The target was a Hyphomicrobiales protein containing an alkaline proteinase inhibitor/outer membrane lipoprotein Omp19 domain. Its site combined helical, strand and loop residues.

Target sequence: MARRASGLLVALSIVLASCGGGTSLTSDQPDPPDRPSPTDVIDGRWILAAPNAPSCGLNFTAPSTSAGNATPDGGCPERFYLSRRWRLADGTLTIVDADETPLGTFRVNGDRFEGKSSAGTPLTLSR

The binder was a 113-residue nanobody with binding loops CDR1, CDR2 and CDR3. Numbering ran sequentially along each chain, without an antibody scheme.

Starting design: QVQLQESGGGLVQPGGSLRLSCAASGTGSNLDSMGWYRQAPGKERELVASILGIRIRLYAESVEGRFTISRDNVKNTLYLQMNSLKPEDTAMYYCRDYDTGSWGQGTQVTVSS

In silico complex, binder last:
């Protein structure tokens, strides 16, 4: 008398999401291959925001250089209604007026620029 | 601090392609805000391309449409893909980390027939 017992059991525990090095999930987006996306260029409308003041728009042009025009629309805080150009050097974005006088400086943080006006007011540029 | 090492330069004919690499190591390195610069003999060092934050990429007008900056966060490496190379692209190429201000040692690119 022979009895075969086919005990087949697959306890398939799924994976627990214990990620050993979660460094790449939030900032790890591969650059697109040769196709620009809307977020791959600096040109377009940015929102300039200051504490306790209405935000305004700055319209950037980016003729593929490290400089371009920055044109305000709406009521900008402080002297940013005088904005005329932007410049980018060594990771620092500077907004200047028609006389090349700096109005504010910014550094990138993620998808936005964070910085200060020439008067020391903290500012953001976002879109 | 951060250490940057460029590679991938060489001699290439006009119309050719090269891919430069900039490997980052050490503490404080962040591929978030970096750029490629070049210096031809007798000229000032000039910006070629920047990558800023997750998505912003900027190019000098002379290289727009021919060069592509990118990064690989797993390898901690910045790249410059250079296509349709011209004799005017001949220079020493440097990468720079904007957070620390560090420079690499450079890699030579020579475009000649």
């Amino acid at each position: 008398m022979a009895r075969r017992a086919s005990g087949l059991l697959v306890a398939l525990s799924i994976v627990l999401a214990s990620c050993g090095g979660g460094t790449s999930l939030t900032s790890d987006q591969p650059d697109p291959p040769d196709r620009p996306s809307p977020t791959d260029v600096i040109d377009g409308r940015w929102i300039l925001a200051a504490p306790n003041a209405p935000s305004c728009g700055l319209n950037f042009t980016a003729p593929s250089t490290s400089a371009g025009n920055a044109t305000p629309d709406g009521g900008c805080p402080e002297r940013f209604y005088l904005s005329r150009r932007w410049r980018l050097a060594d990771g620092t974005l500077t907004i200047v007026d028609a006389d090349e006088t700096p109005l504010g400086t910014f550094r990138v943080n993620g998808d936005r620029f964070e910085g200060k006006s020439s008067a020391g007011t903290p500012l953001t540029l976002s879109r | 601090q951060v250490q940057l090492q460029e590679s991938g330069g060489g001699l290439v004919q006009p119309g050719g392609s090269l891919r430069l690499s900039c490997a980052a190591s050490g503490t404080g390195s962040n591929l978030d805000s970096m750029g490629w610069y070049r210096q031809a003999p007798g000229k000032e060092r000039e910006l070629v391309a920047s990558i800023l934050g997750i998505r912003i990429r900027l190019y000098a007008e002379s290289v727009e449409g021919r060069f592509t900056i990118s990064r690989d966060n797993v390898k901690n490496t910045l790249y410059l893909q250079m296509n349709s190379l011209k004799p005017e692209d001949t220079a020493m190429y440097y990468c720079r980390d904007y957070d620390t201000g560090s420079w690499g040692q450079g890699t030579q690119v020579t475009v000649s027939s």

Nothing was measured in a laboratory: all structures were predicted, and each effect was judged from the computed interface. Every trial modified the incumbent, the best design so far, and only improvements were carried forward.

## Trial 1: positions 53 and 55

When valine in place of Gly53 and glutamine in place of Arg55 were introduced into CDR2, the predicted complex was weaker. Neither the starting design nor the variant could be placed reliably on the target, so contacts offered no explanation.

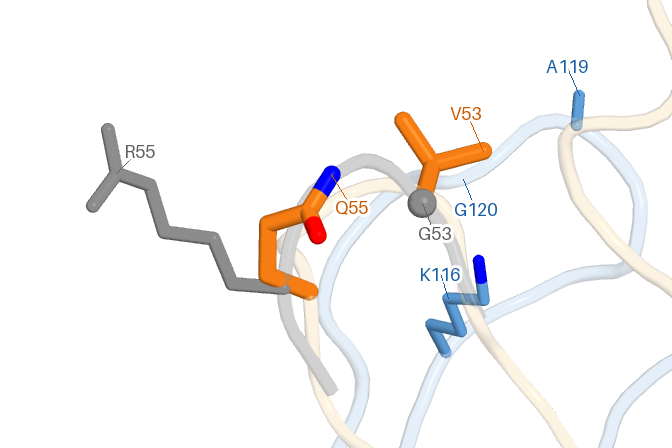
Valine in place of Gly53 and glutamine in place of Arg55 near target Lys116, Ala119 and Gly120, with the old binder overlaid on the new pose (old side chains gray, new orange, target blue). These views use one predicted model apiece and draw its polar contacts as dashes; some don't hold up in repeat predictions, and the text doesn't count them.

## Trial 2: position 57

Glutamine in place of Arg57 left the binder's modelled hold looser than the incumbent's. The mutation removed a positive charge from CDR2, but both poses were too uncertain to identify a lost partner.

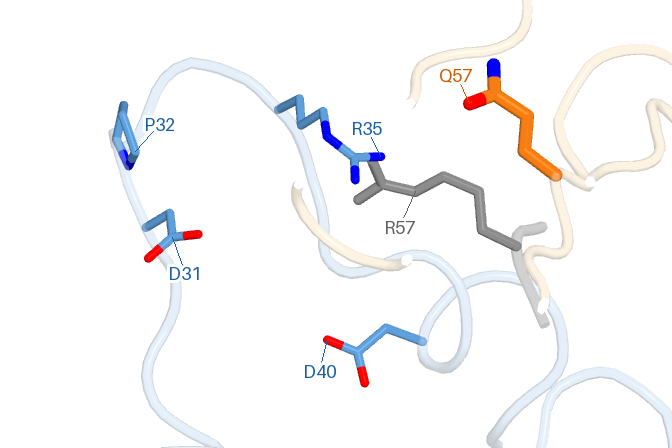
Glutamine in place of Arg57, with target Asp31, Pro32, Arg35 and Asp40.

## Trial 3: position 57

Proline in place of Arg57 was predicted to make the nanobody bind worse. Proline removes the charge and restricts the backbone, but without a reliable pose the cause remained unknown.

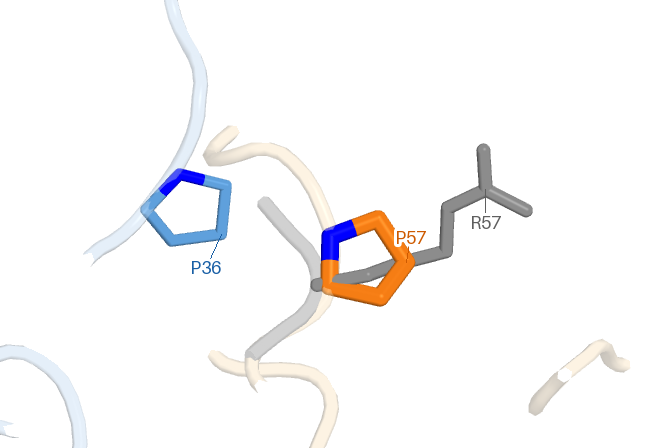
Proline in place of Arg57 near target Pro36, with the old binder overlaid on the new pose.

## Trial 4: position 54

In silico, histidine in place of Ile54 raised the expected affinity, and this variant became the incumbent. A well-defined pose emerged, in which His54 lay against target Gly110 and Asp111, hydrogen bonding backbone to backbone with Gly110 and also bonding to Asp111. A polar ring plausibly suited this acidic loop better than a hydrocarbon side chain.

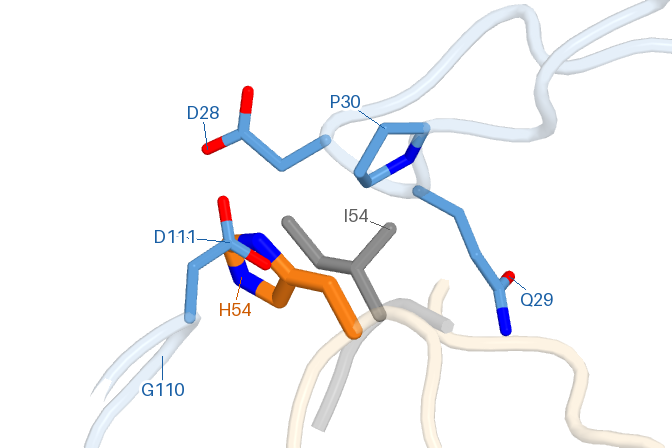
Histidine in place of Ile54, with target residues including Gly110 and Asp111.

## Trial 5: position 59

Glutamine in place of Tyr59 appeared to impair predicted binding. The tyrosine had only grazed target Thr65, yet the pose became uncertain without it. So small a contact hardly explained the loss; the ring may have supported CDR2 itself.

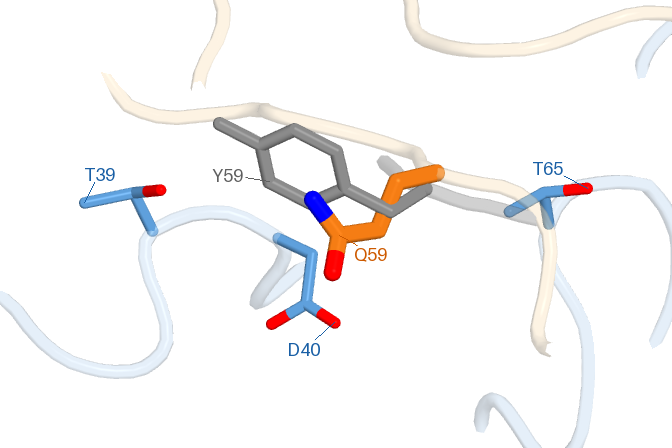
Glutamine in place of Tyr59, overlaid on the earlier pose, with target Thr39, Asp40 and Thr65.

## Trial 6: position 53

Grafting tyrosine in place of Gly53 onto the incumbent greatly loosened its modelled grip. Glycine had lightly touched target Val108 and Gly110, whereas the variant had no dependable placement. The position may have required glycine's small size or backbone freedom.

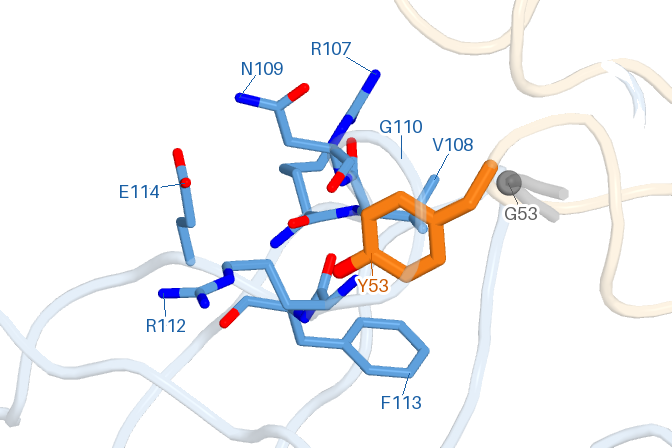
Tyrosine in place of Gly53, overlaid on the earlier pose, with target residues including Val108, Gly110 and Phe113.

## Trial 7: position 98

With serine in place of Tyr98, the predicted complex was tighter, and the mutation was kept. This CDR3 tyrosine had rested against target Asp90 and Gly91 and made a backbone hydrogen bond to target Arg107. Serine retained only the Asp90 contact, while binder Arg55 gained a hydrogen bond to target Thr39. Less bulk may have let the binder settle more favorably.

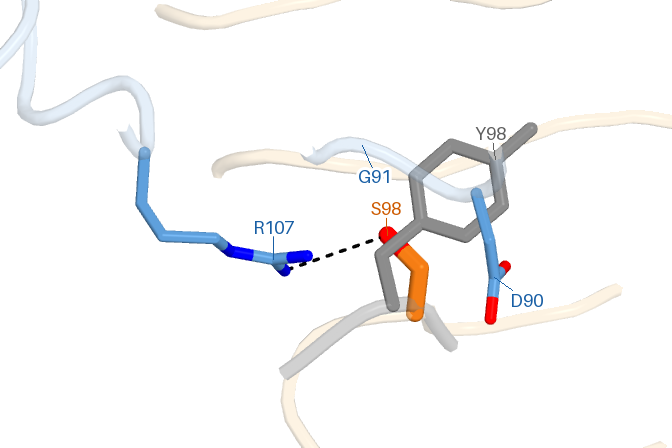
Serine in place of Tyr98, with target Asp90, Gly91 and Arg107.

## Trial 8: position 59

Serine in place of Tyr59 left the computed hold far looser. Again, a marginal contact with target Thr65 gave way to an unresolved pose. Both smaller polar replacements had now fared worse, consistent with a structural role for the ring.

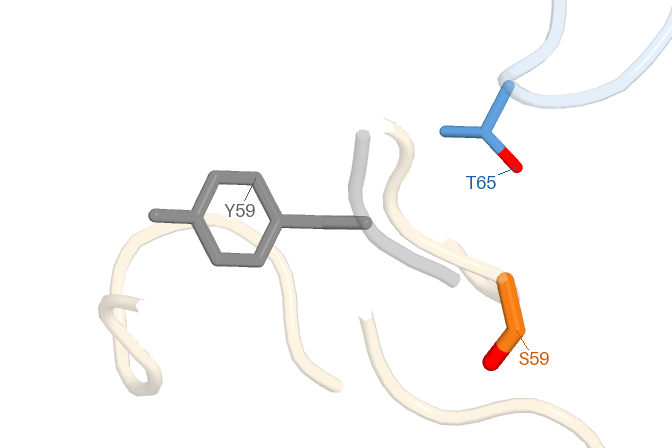
Serine in place of Tyr59, overlaid on the earlier pose, with target Thr65.

## Trial 9: position 101

Lysine in place of Gly101 was predicted to make the nanobody bind better, and it was carried forward. Neither residue touched the target consistently, so contacts did not explain the gain. Longer-range attraction to acidic target residues or altered CDR3 flexibility was possible.

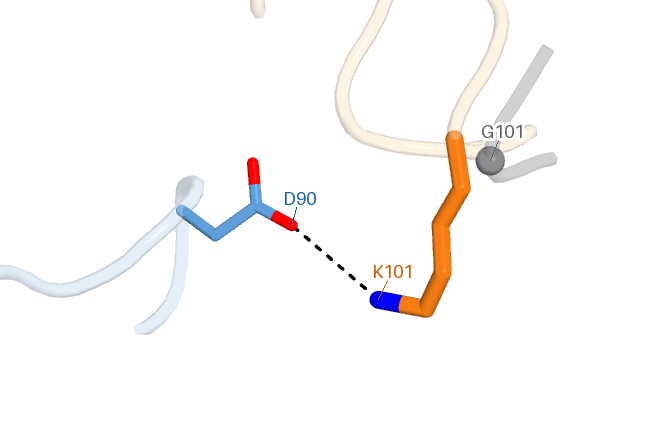
Lysine in place of Gly101, with target Asp90.

## Trial 10: position 99

Glutamine in place of Asp99 lowered the computed affinity. A salt bridge with target Arg107 dwindled to a glancing contact, and hydrogen bonds from binder Asp32 to the target Gly110 backbone and from binder His54 to target Asp111 disappeared. A neutral amide apparently could not replace the negative charge.

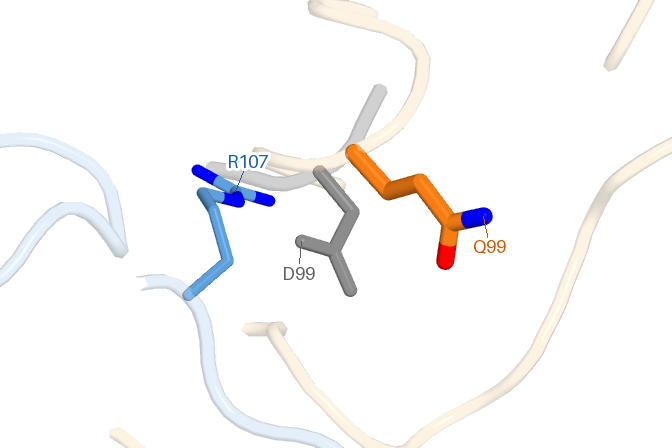
Glutamine in place of Asp99, with target Arg107.

## Trial 11: positions 52 and 96

Phenylalanine in place of Leu52, together with tyrosine in place of Arg96, appeared to impair modelled binding severely. Leu52 had nestled against target Leu88 and Val108, and Arg96 had formed a salt bridge with target Asp90. The variant lacked a reliable pose, which could have reflected crowding, the lost charge or both.

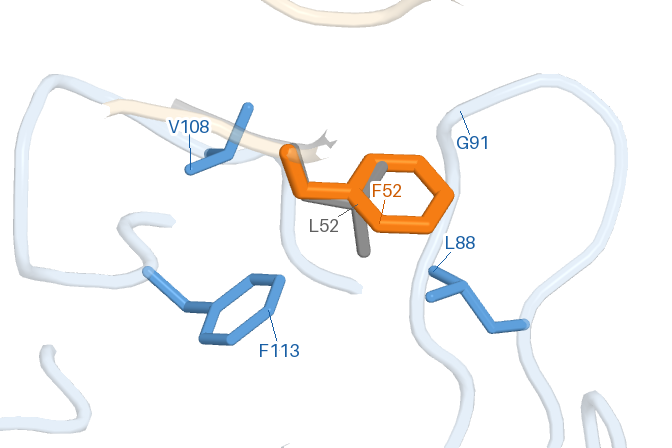
Phenylalanine in place of Leu52, with target Leu88, Gly91, Val108 and Phe113.

## Trial 12: position 57

Placed on the current incumbent, glutamine in place of Arg57 loosened its predicted grip. The backbone hydrogen bond with target Asp40 survived, but the salt bridge with target Asp34 was lost. Binder Arg55 gained a salt bridge with target Asp40, which apparently did not compensate.

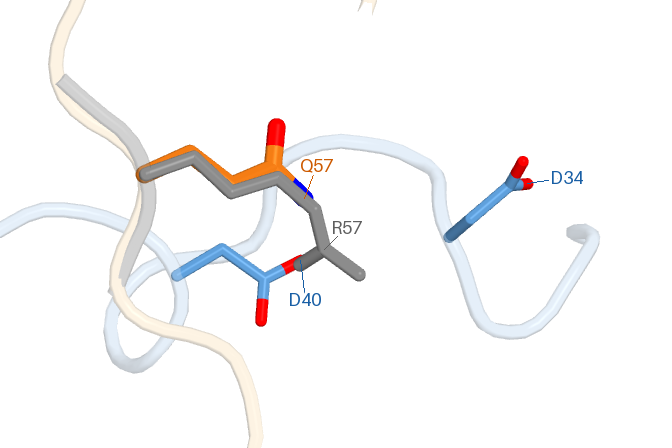
Glutamine in place of Arg57, with target Asp34 and Asp40.

## Trial 13: positions 32 and 96

When threonine in place of Asp32 and asparagine in place of Arg96 were introduced, the modelled complex was weaker. Asp32 in CDR1 had hydrogen bonded to the target Gly110 backbone, and Arg96 had paired with target Asp90; neither replacement kept a stable contact. Binder Arg55 gained a hydrogen bond to target Ser37 and a salt bridge with target Asp40. The decline could not be assigned to either mutation alone.

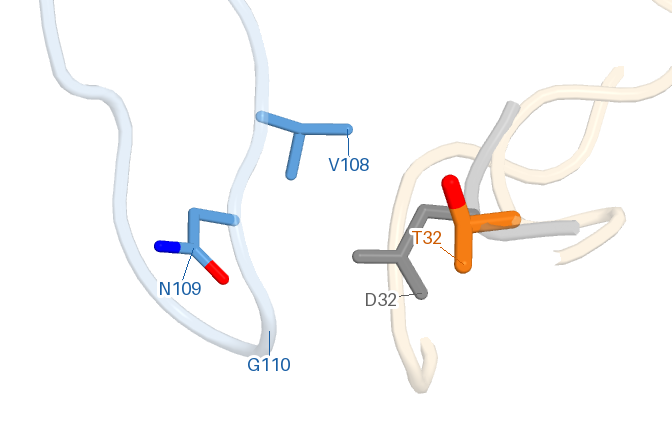
Threonine in place of Asp32, with target Val108, Asn109 and Gly110.

## Trial 14: positions 55 and 98

Asparagine in place of Arg55 and glycine in place of Ser98 left the predicted hold tighter, and both were kept. Position 55 exchanged packing and a hydrogen bond with target Thr39 for a hydrogen bond to target Asp40. Where serine had pressed against target Asp90, glycine only brushed that residue and target Arg107.

Binder Leu58 gained packing against target Ile42, while binder Asp32 lost its bond to target Gly110 and binder Ile56 left target Phe113. The shorter residues may have allowed the interface to reseat, but their contributions were not separated.

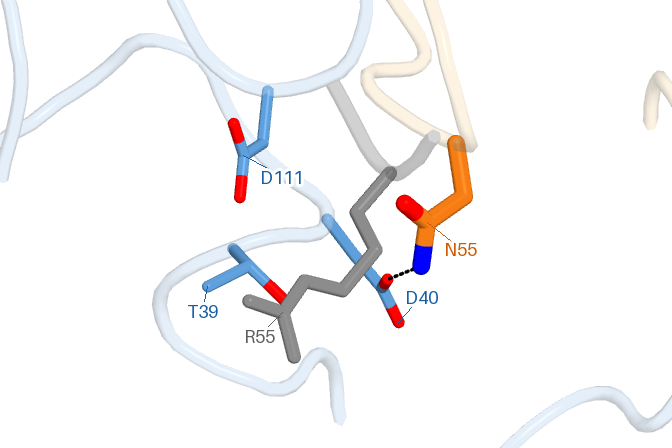
Asparagine in place of Arg55, with target Thr39, Asp40 and Asp111.

## Trial 15: positions 58 and 96

Lysine in place of both Leu58 and Arg96 was predicted to make the nanobody bind far worse. Leu58 had lain against target Ile42 and Thr65, and Arg96 had paired with target Asp90; the variant could not be placed confidently. A charge in a hydrophobic contact was one plausible cost, and losing arginine's hydrogen-bonding geometry another.

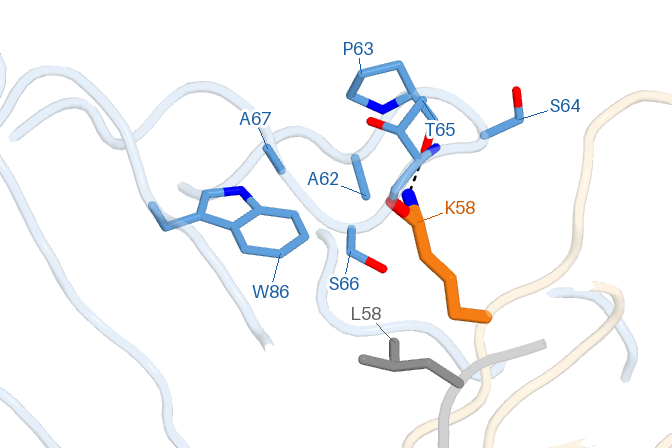
Lysine in place of Leu58, with target residues including Ala62, Thr65 and Trp86.

## Trial 16: position 99

In silico, phenylalanine in place of Asp99 sharply lowered the expected affinity. The salt bridge with target Arg107 vanished, the ring found no lasting contact, and binder Asn55 lost its hydrogen bond to target Asp40. As with glutamine, the result suggested a need for negative charge here.

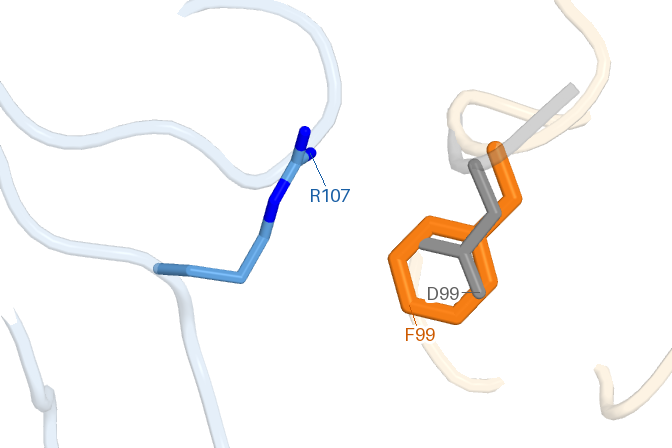
Phenylalanine in place of Asp99, with target Arg107.

## Trial 17: positions 56 and 59

Valine in place of Ile56, with leucine in place of Tyr59, appeared to impair predicted binding greatly. Ile56 had contacted target Ile42 and Trp46, while Tyr59 had skimmed target Ser64 and Thr65. The variant's pose was uncertain. Valine may have underfilled the hydrophobic contact, although removing Tyr59 alone had already disrupted earlier poses.

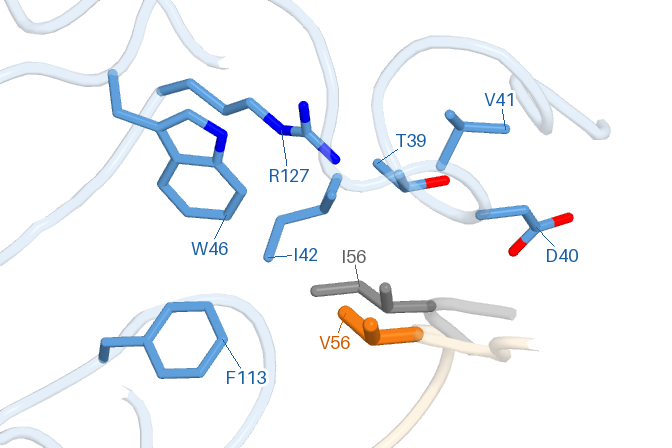
Valine in place of Ile56, with target residues including Ile42, Trp46 and Phe113.

## Trial 18: positions 54 and 98

Grafting isoleucine in place of His54 and phenylalanine in place of Gly98 onto the incumbent greatly loosened its computed grip. Position 54 kept its packing and backbone bond with target Gly110. Phenylalanine replaced glycine's light contacts with packing against target Asp90 and Gly91. Binder Ile56 regained target Phe113, but binder Asn55 lost its bond to target Asp40. Added packing thus brought no net benefit; both mutations ran against earlier gains, and neither was isolated.

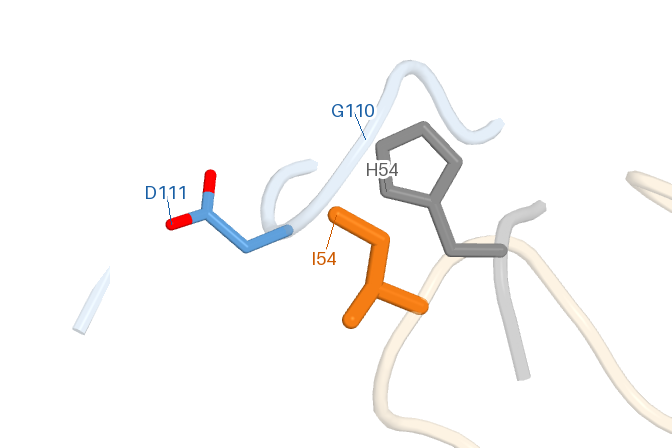
Isoleucine in place of His54, with target Gly110 and Asp111.

## The resulting design

The best design came from trial 14 and was predicted to bind far better than the start. It carried histidine in place of Ile54, asparagine in place of Arg55, glycine in place of Tyr98 and lysine in place of Gly101.

Final design: QVQLQESGGGLVQPGGSLRLSCAASGTGSNLDSMGWYRQAPGKERELVASILGHNIRLYAESVEGRFTISRDNVKNTLYLQMNSLKPEDTAMYYCRDGDTKSWGQGTQVTVSS

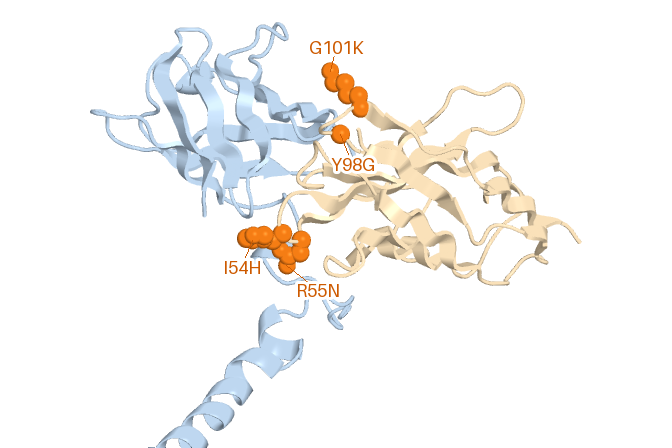
The whole final complex, with the target pale blue, the binder pale orange and side chains that differ from the start as orange spheres.

Its confidently modelled interface relied largely on CDR2. There the predictions favored aliphatic side chains against the target's hydrophobic residues: Leu52 on target Leu88, Ile56 on target Ile42 and Trp46, and Leu58 on target Ile42 and Thr65, although these were mutated only in pairs. Between them they favored polar residues: His54 against target Gly110, Asn55 hydrogen bonded to target Asp40, and positive Arg57, which in this design engaged that aspartate through both backbone and salt bridge.

In CDR3 they favored complementary charges, Arg96 opposite target Asp90 and Asp99 opposite target Arg107, with a small residue at 98 and lysine at 101. Binder Ser33, bonded to the target Asp90 backbone, and framework Leu47, against target Thr65, were never varied. The predictions argued against bulk at binder position 53, an aromatic ring at 98, neutralizing Arg57 or Asp99, and replacing Tyr59, however slight its contact with the target.